# A minibinder on a Streptomyces acetyltransferase, side chain by side chain

Our target is a GNAT family N-acetyltransferase from Streptomyces: MRPLCTDAVRAEASALVEDRLGWLARRGLPAPARGDIPALFRDDEHESAGLFEDDILLGCLILNRQPNLAHWGTAGAGPSLFLDHVHTLPGRSDDIVRLITLWASDHAARLGLPHVRAEAPARHDLSVDPIARFLDRLKHMGWEIRGTGQCTNGERTARLELRAEHRHGLTHLIRCTIPLPPGTDRSAS

Our starting design is a three-helix minibinder of 64 residues: SEEAVMRIWETARARVRERLRRDLAGNPAAQQKVIRALYAFGDWLFRRYGVLSPEQRFRRRYYQ

Folding the sequences together gives this model.
């Protein structure tokens, strides 16, 4: 996992997001209510990160260390690392999501945060129940469904929570170059 | 064999990385299409020959 800190890597992330949103549009799915998601990855005002393999971007996301989860009610209480706008390549997608899951759990623990949280679309867009199957795969990765409801942009989402914990041996699989805040010695390895 | 499948995958990635650098420099949209095709091929390849991906091997060793 690397911070997206140059215009070139931000453009790569924006292109991945545009390709993924284009795939949704070809399936007749509604556009996100927030408008231009690719633009969020092109600017430097967000803490953006990417997963790379041999300098090939596999997935990208925005990190929020102090999320406002008031709309979750009591389920959103307490500190968490929120994963926003997670987008991955469609090929090997489960492998990439598993890598991000393991990394996020470890990274949140290194930040001293007890939970990783995210919102997944909970809408029906296929004749087969693809959302239920996707959520079931997330449960097998360790995510817990804390409820469903509208997110801040009005879309219906499943509210996901993952325990933050140090993942022993993770550096054999994923190297992280995202800087930690000073004084986070509980995450030192 | 698992080693042969992994060599095929590594060769395909190396060829695509060179193409991205040489032929598609400055064109992130076209690069993304090629990257998507590469990783769809990788997914097919691992499933076809029953080979565990690097993530799956790590998970079975450390997390089951």
């Amino acid at each position: 996992m690397r911070p997206l800190c140059t215009d070139a890597v931000r453009a790569e992330a924006s292109a991945l997001v545009e390709d993924r949103l284009g795939w949704l549009a070809r399936r007749g799915l509604p556009a996100p209510a927030r408008g231009d998601i690719p633009a969020l990855f092109r600017d430097d005002e967000h803490e953006s990160a990417g997963l790379f393999e041999d300098d090939i971007l596999l997935g990208c996301l925005i990190l929020n260390r102090q999320p406002n989860l008031a709309h979750w009610g009591t389920a959103g209480a307490g500190p968490s690392l929120f994963l926003d706008h997670v987008h991955t390549l469609p090929g090997r997608s489960d492998d990439i999501v598993r890598l991000i899951t393991l990394w996020a759990s470890d990274h949140a623990a290194r930040l001293g945060l007890p939970h990783v949280r995210a919102e997944a679309p909970a809408r029906h867009d296929l004749s087969v129940d693809p959302i239920a199957r996707f959520l079931d795969r997330l449960k097998h990765m360790g995510w817990e469904i804390r409820g469903t409801g509208q997110c801040t942009n009005g879309e219906r989402t499943a509210r996901l929570e993952l325990r933050a914990e140090h993942r022993h041996g993770l550096t054999h699989l994923i190297r992280c170059t995202i800087p930690l805040p000073p004084g986070t010695d509980r995450s030192a390895s | 064999s698992e080693e042969a499948v992994m060599r095929i995958w590594e060769t395909a990635r190396a060829r695509v990385r060179e193409r991205l650098r040489r032929d598609l420099a400055g064109n992130p949209a076209a690069q993304q299409k090629v990257i998507r095709a590469l990783y769809a091929f990788g997914d097919w390849l691992f499933r076809r020959y029953g080979v565990l991906s690097p993530e799956q091997r790590f998970r079975r060793r450390y997390y089951q």

Let's walk across the site. The target offers a strand region where acidic Glu53 and Asp54 adjoin hydrophobic Ile56 and Leu58, and a helix bearing Ala15, Leu16 and Asp19. A loop through Pro90 and Arg92 leads on to Asp95 and a nonpolar patch around Leu99, Leu102 and Leu173.

All the structures and binding effects here are computed, not measured. We build each variant on the running best and compare it with that design.

## Helices 1 and 2

We begin with W9S, which replaces a binder tryptophan that only grazes the target's Glu53 and Arg92. Predicted affinity decreases sharply, and no reliable binding pose emerges. Such light contacts hardly explain that; perhaps the large ring supports the binder's own fold.

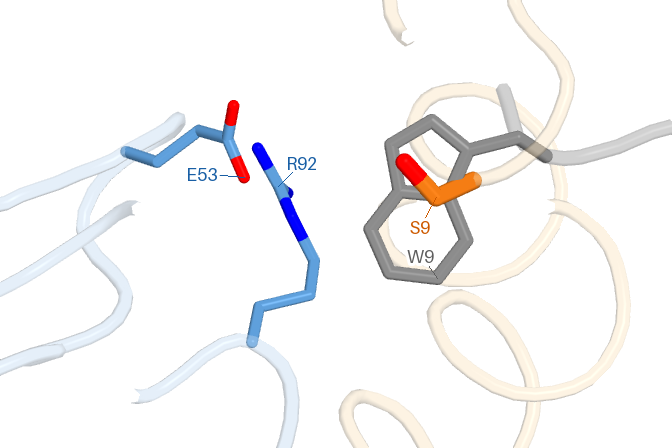
W9S is overlaid on the earlier pose, with the old side chain gray, the new one orange and target residues Glu53 and Arg92 blue. In every panel, a dashed line is a polar contact in that particular model; the description keeps to bonds found in a majority of the models.

Next comes K33Y/A40R, in helix 2. The binder's Lys33 has no steady partner, and Ala40 just brushes the target's Gly91. The pair is predicted to destabilize the complex severely. With no dependable pose to inspect, we cannot say which mutation is responsible.

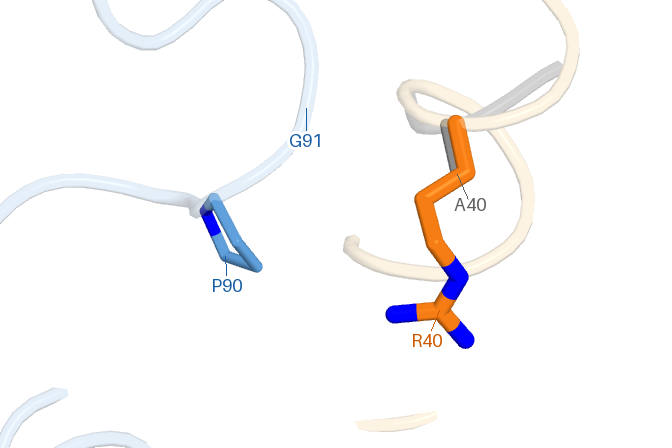
A40R is overlaid on the earlier pose near target Pro90 and Gly91.

Q32K changes a helix 2 glutamine lying against the target's Ala15, Leu16 and Asp19. Predicted affinity decreases steeply, and the binder's placement becomes uncertain. A lysine near an aspartate sounds reasonable, so the contacts leave this result unexplained.

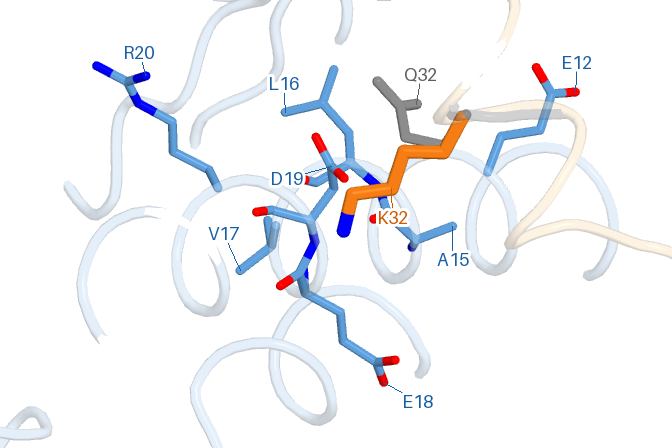
Q32K is overlaid on the earlier pose beside target Ala15, Leu16 and Asp19.

Now take R13V/L38F. The binder's Arg13, in helix 1, forms salt bridges with the target's Glu53 and Asp54, while Leu38 scarcely reaches target Ile56. This variant is predicted to destabilize the complex greatly, leaving no clear pose. Valine cannot form those bridges, which is a plausible cause, though the bulkier phenylalanine may contribute.

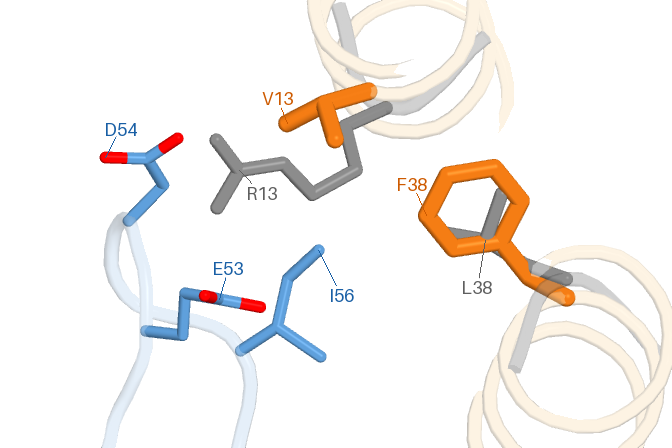
R13V/L38F is overlaid on the earlier pose near target Glu53, Asp54 and Ile56.

R13K/Y39D changes the same arginine along with the binder's Tyr39, which hydrogen-bonds to target Glu53 and rests against Ile56, Leu58 and Leu89. Predicted affinity decreases heavily, again without a trustworthy pose. Aspartate would remove the ring and put negative charge beside a glutamate and hydrophobic side chains, although this pair alone cannot assign blame. The starting design remains the running best.

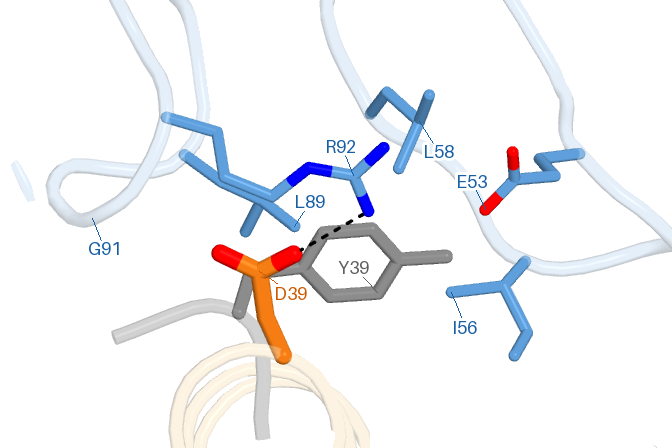
Y39D is shown with target Glu53, Ile56, Leu58 and Leu89.

## Around the target's Pro90 loop and acidic strand

In S53R/Q56H, we replace a binder loop serine that hydrogen-bonds to target Asp95 and a helix 3 glutamine that skims the same residue. Predicted affinity is essentially unchanged, so we keep neither. Arg53 forms a salt bridge with Asp95 and His56 hydrogen-bonds to it, but the arginine also presses against the target's Arg92. Attraction and repulsion may cancel.

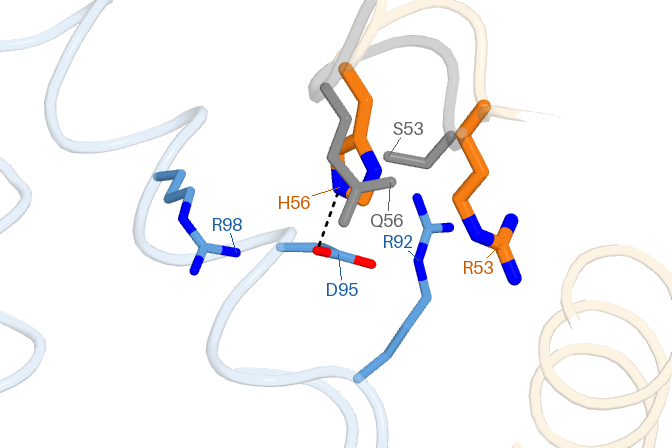
S53R/Q56H is shown with target Arg92, Asp95 and Arg98.

A40L revisits the binder alanine that brushes target Gly91. It is predicted to stabilize the complex and gives us a new running best. Leu40 lies against the target's Pro90, and hydrogen bonds appear from binder Gln56 to target Asp95 and from binder Tyr63 to the backbone of target Leu170. A larger nonpolar side chain probably suits the proline ring, and it may adjust how the whole binder sits.

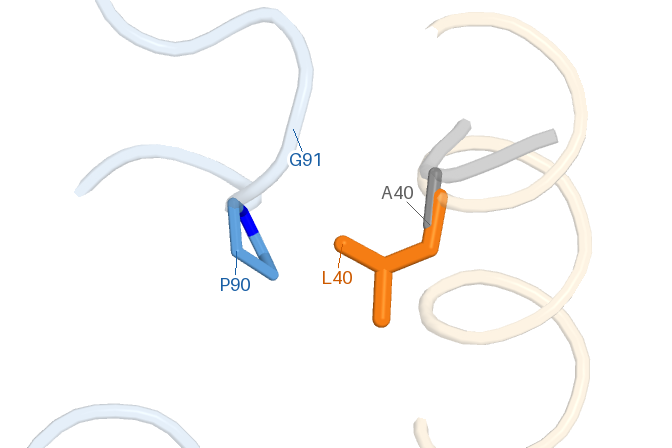
A40L is shown beside target Pro90 and Gly91.

With Leu40 in place, we try R13P. Here the binder's arginine touches target Glu53 and forms a salt bridge with Asp54. Predicted affinity decreases drastically, and no convincing pose remains. Proline removes the charge and lacks the backbone hydrogen that a helix uses, so both the contact and helix 1 may suffer.

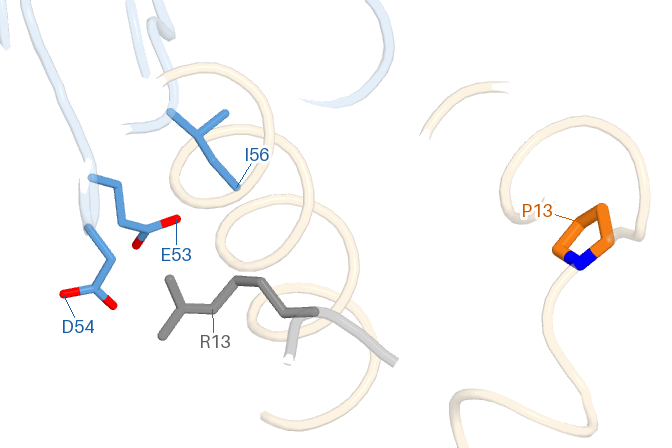
R13P is overlaid on the earlier pose near target Glu53, Asp54 and Ile56.

What about R13K alone, replacing that same bridge to target Asp54? Predicted affinity increases, and we carry the mutation forward. Lys13 bridges to both Glu53 and Asp54 and touches Ile56 on the target, while the binder's Asp43 and Phe46 gain contact with target Arg92. Lysine seems to fit its charge between the acids better. This also points to Y39D as the likely problem in the earlier pair, although that variant lacks Leu40.

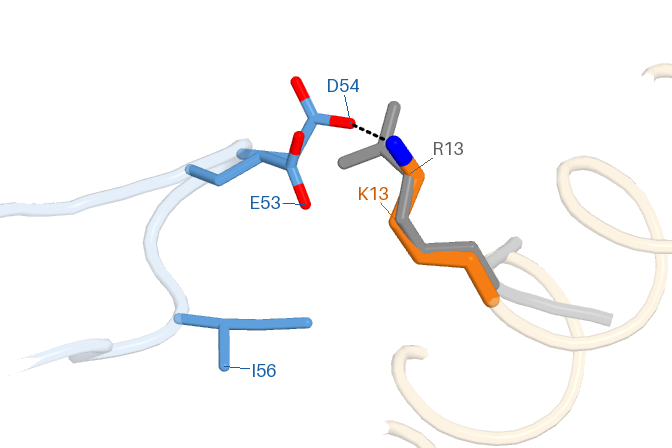
R13K is shown with target Glu53, Asp54 and Ile56.

## Helix 3 and the target's helices

F58I/R59I takes us to helix 3. The binder's Phe58 touches target His172 and Leu173, and its Arg59 lies against another positive residue, target Arg98. The pair is predicted to stabilize the complex and becomes the running best.

Ile58 now meets the target's Leu99 and Leu173, and Ile59 meets Asp95, Arg98 and Leu99. The binder's Arg61 and Tyr62 also gain contacts, while its Leu40 leaves target Pro90 and its Ser53 loses the bond to Asp95. Less repulsion and better nonpolar packing are likely reasons, but we cannot divide the credit.

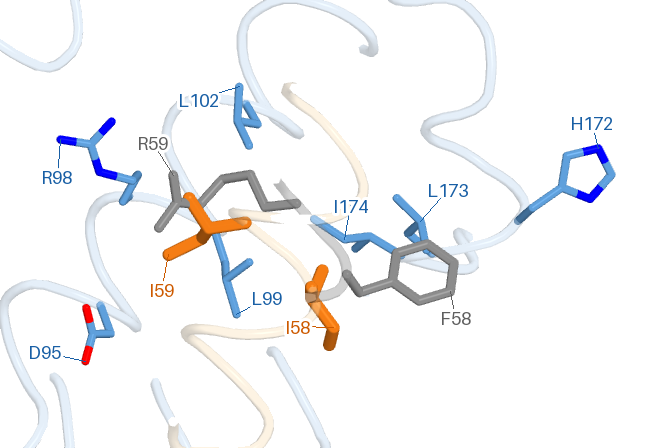
F58I/R59I is shown with target Asp95, Arg98, Leu99 and Leu173.

Q32R/E55Q spans two helices. The binder's Gln32 rests on target Ala15, Leu16 and Asp19; its Glu55 bridges to target Arg92 and touches Leu99, but sits near the like-charged Glu53. Predicted affinity increases, and both mutations join the running best.

Arg32 keeps the glutamine's contacts and adds a hydrogen bond to the backbone of target Leu57. Gln55 gives up the salt bridge, stays on Leu99 and hydrogen-bonds to Glu53. A few packing contacts elsewhere disappear. Turning a repulsion into a hydrogen bond may help, as may the new backbone bond.

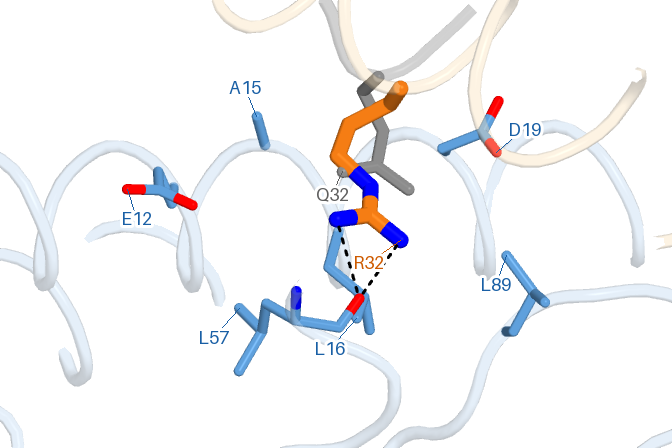
Q32R is shown with target Ala15, Leu16, Asp19 and Leu57.

Y62F removes the hydroxyl from a binder tyrosine that nestles among target Leu102, Arg167, Leu170 and Leu173 and hydrogen-bonds to the backbone of His168 and Leu170. Predicted affinity holds about steady, and we keep tyrosine. Phe62 retains the packing without those bonds, suggesting that the ring does most of the work.

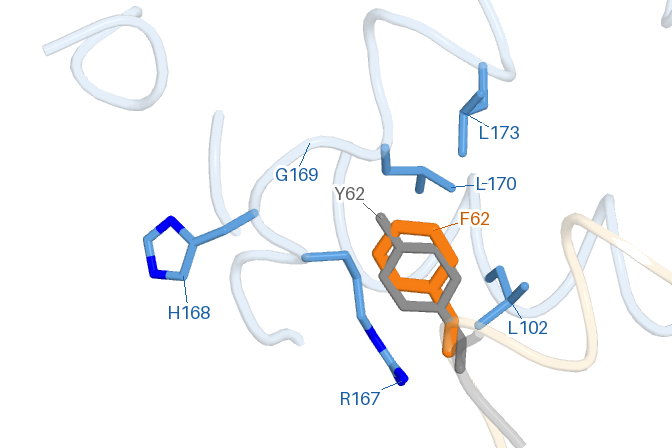
Y62F is shown with target Leu102, Arg167, His168, Leu170 and Leu173.

## Across the binding face

Back in helix 1, E10K reverses the charge of a binder glutamate near target Asp54. Predicted affinity hardly moves, and the running best stands. Lys10 finds no lasting partner, so the original repulsion probably costs little.

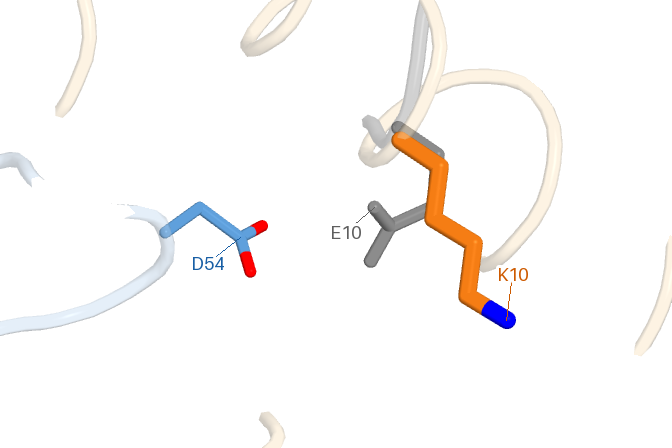
E10K is shown near target Asp54.

R32T shortens the binder arginine that lies along target Ala15, Leu16 and Asp19 and bonds to the Leu57 backbone. The complex is predicted to be about as stable, so Arg32 stays. Threonine keeps the helix contacts without the bond, while binder Pro28 and Ile35 regain target Ala11 and Leu89, respectively. The backbone bond therefore looks dispensable, which hints, without proving it, that E55Q matters in the earlier gain.

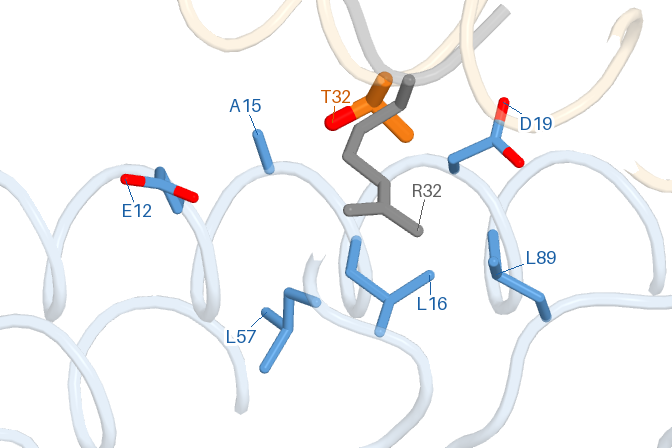
R32T is shown with target Ala15, Leu16, Asp19 and Leu57.

I35F/Y62L alters the binder's Ile35, which touches target Ile56, and the tyrosine lodged by target Leu102 and Leu173. It is predicted to destabilize the complex strongly and yields no credible pose. Phenylalanine might crowd the strand, or leucine might fail to replace the ring's packing; either could be responsible.

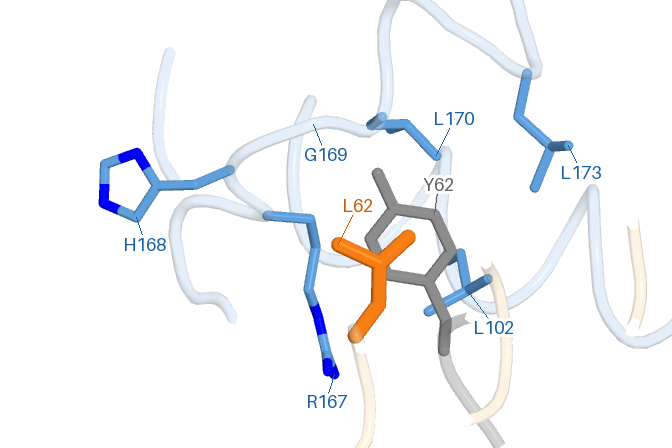
Y62L is shown with target Leu102, Arg167, Leu170 and Leu173.

D43R reverses a helix 2 charge resting against target Arg92. Predicted affinity stays about level, and we retain aspartate. Arg43 still touches Arg92 despite their like charges, perhaps because flexible side chains and nearby water soften the repulsion.

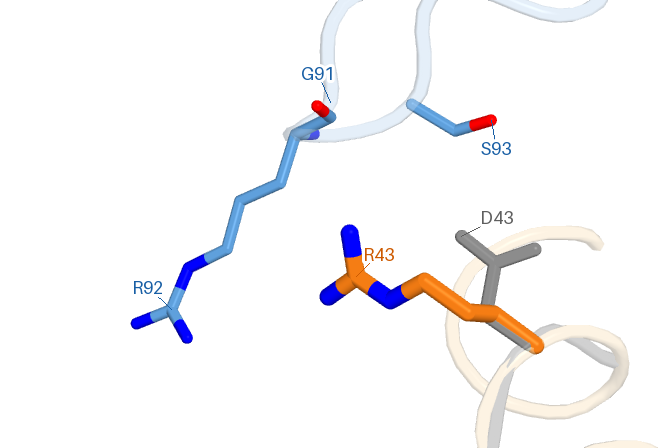
D43R is shown with target Gly91, Arg92 and Ser93.

Y63T trims a tyrosine in the binder's tail that contacts target Arg98, Leu102 and Met141 and bonds to the Arg98 backbone. We see little change in predicted affinity, and Tyr63 stays. Thr63 makes no persistent contact, so the tyrosine's interactions apparently add little overall.

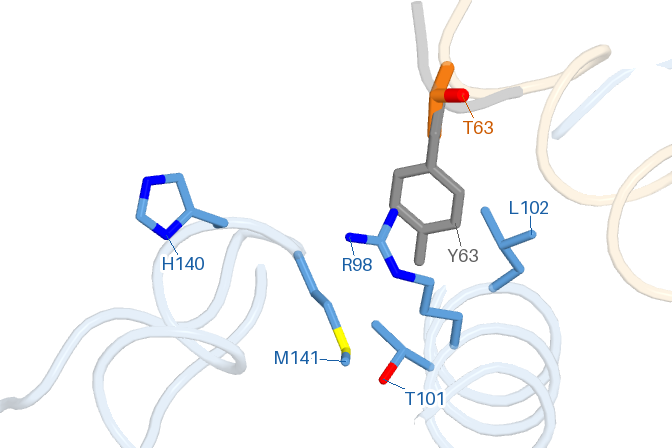
Y63T is shown with target Arg98, Leu102 and Met141.

R32T/I35R replaces the binder arginine on the target's Asp19 helix and the isoleucine on target Ile56. Predicted affinity is much the same, and neither mutation is kept. Thr32 holds the helix contacts, while Arg35 bridges to target Glu12 and lies along Ile56, Leu57 and Leu89. The binder's Tyr39 loses contact with Ile56, so gains and losses may balance.

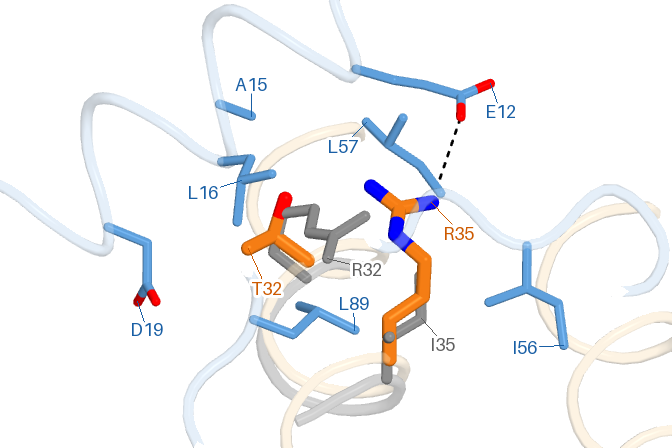
R32T/I35R is shown with target Glu12, Asp19, Ile56, Leu57 and Leu89.

## The interface as a whole

The best design carries R13K/Q32R/A40L/E55Q/F58I/R59I. Its interface is modelled with confidence, and its predicted affinity is far above that of the start.

Here is its sequence: SEEAVMRIWETAKARVRERLRRDLAGNPAAQRKVIRALYLFGDWLFRRYGVLSPQQRIIRRYYQ

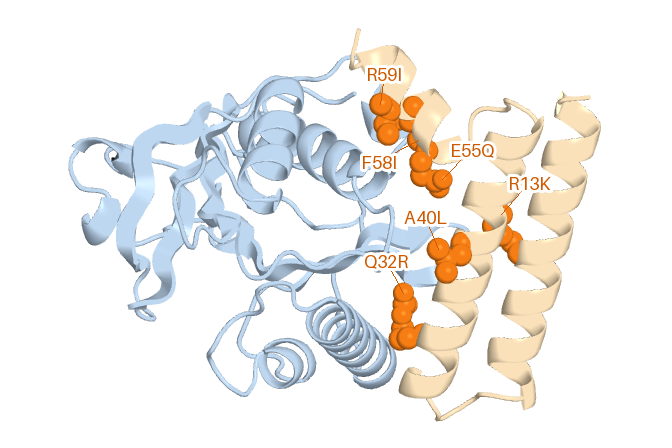
The final complex shows the target in pale blue and the binder in pale orange, with side chains that differ from the start as orange spheres.

So what does this target want? At its acidic strand, the predictions favor a positive side chain at binder position 13, with lysine ahead of arginine, and probably Tyr39 covering the neighboring hydrophobic residues. Near its Pro90 loop, they favor leucine over alanine at binder position 40. Around its leucine patch, they favor a binder with isoleucines at 58 and 59 together, probably neutral glutamine at 55, and an aromatic ring at 62, where the hydroxyl is optional.

Binder position 32 accepts arginine or threonine, and positions 10, 43 and 63 tolerate the mutations tried. The predictions argue against serine in place of Trp9, proline at 13 and, at least in the starting design, lysine at 32. They also disfavor K33Y/A40R, R13V/L38F and I35F/Y62L as pairs, and most likely an acid in place of Tyr39.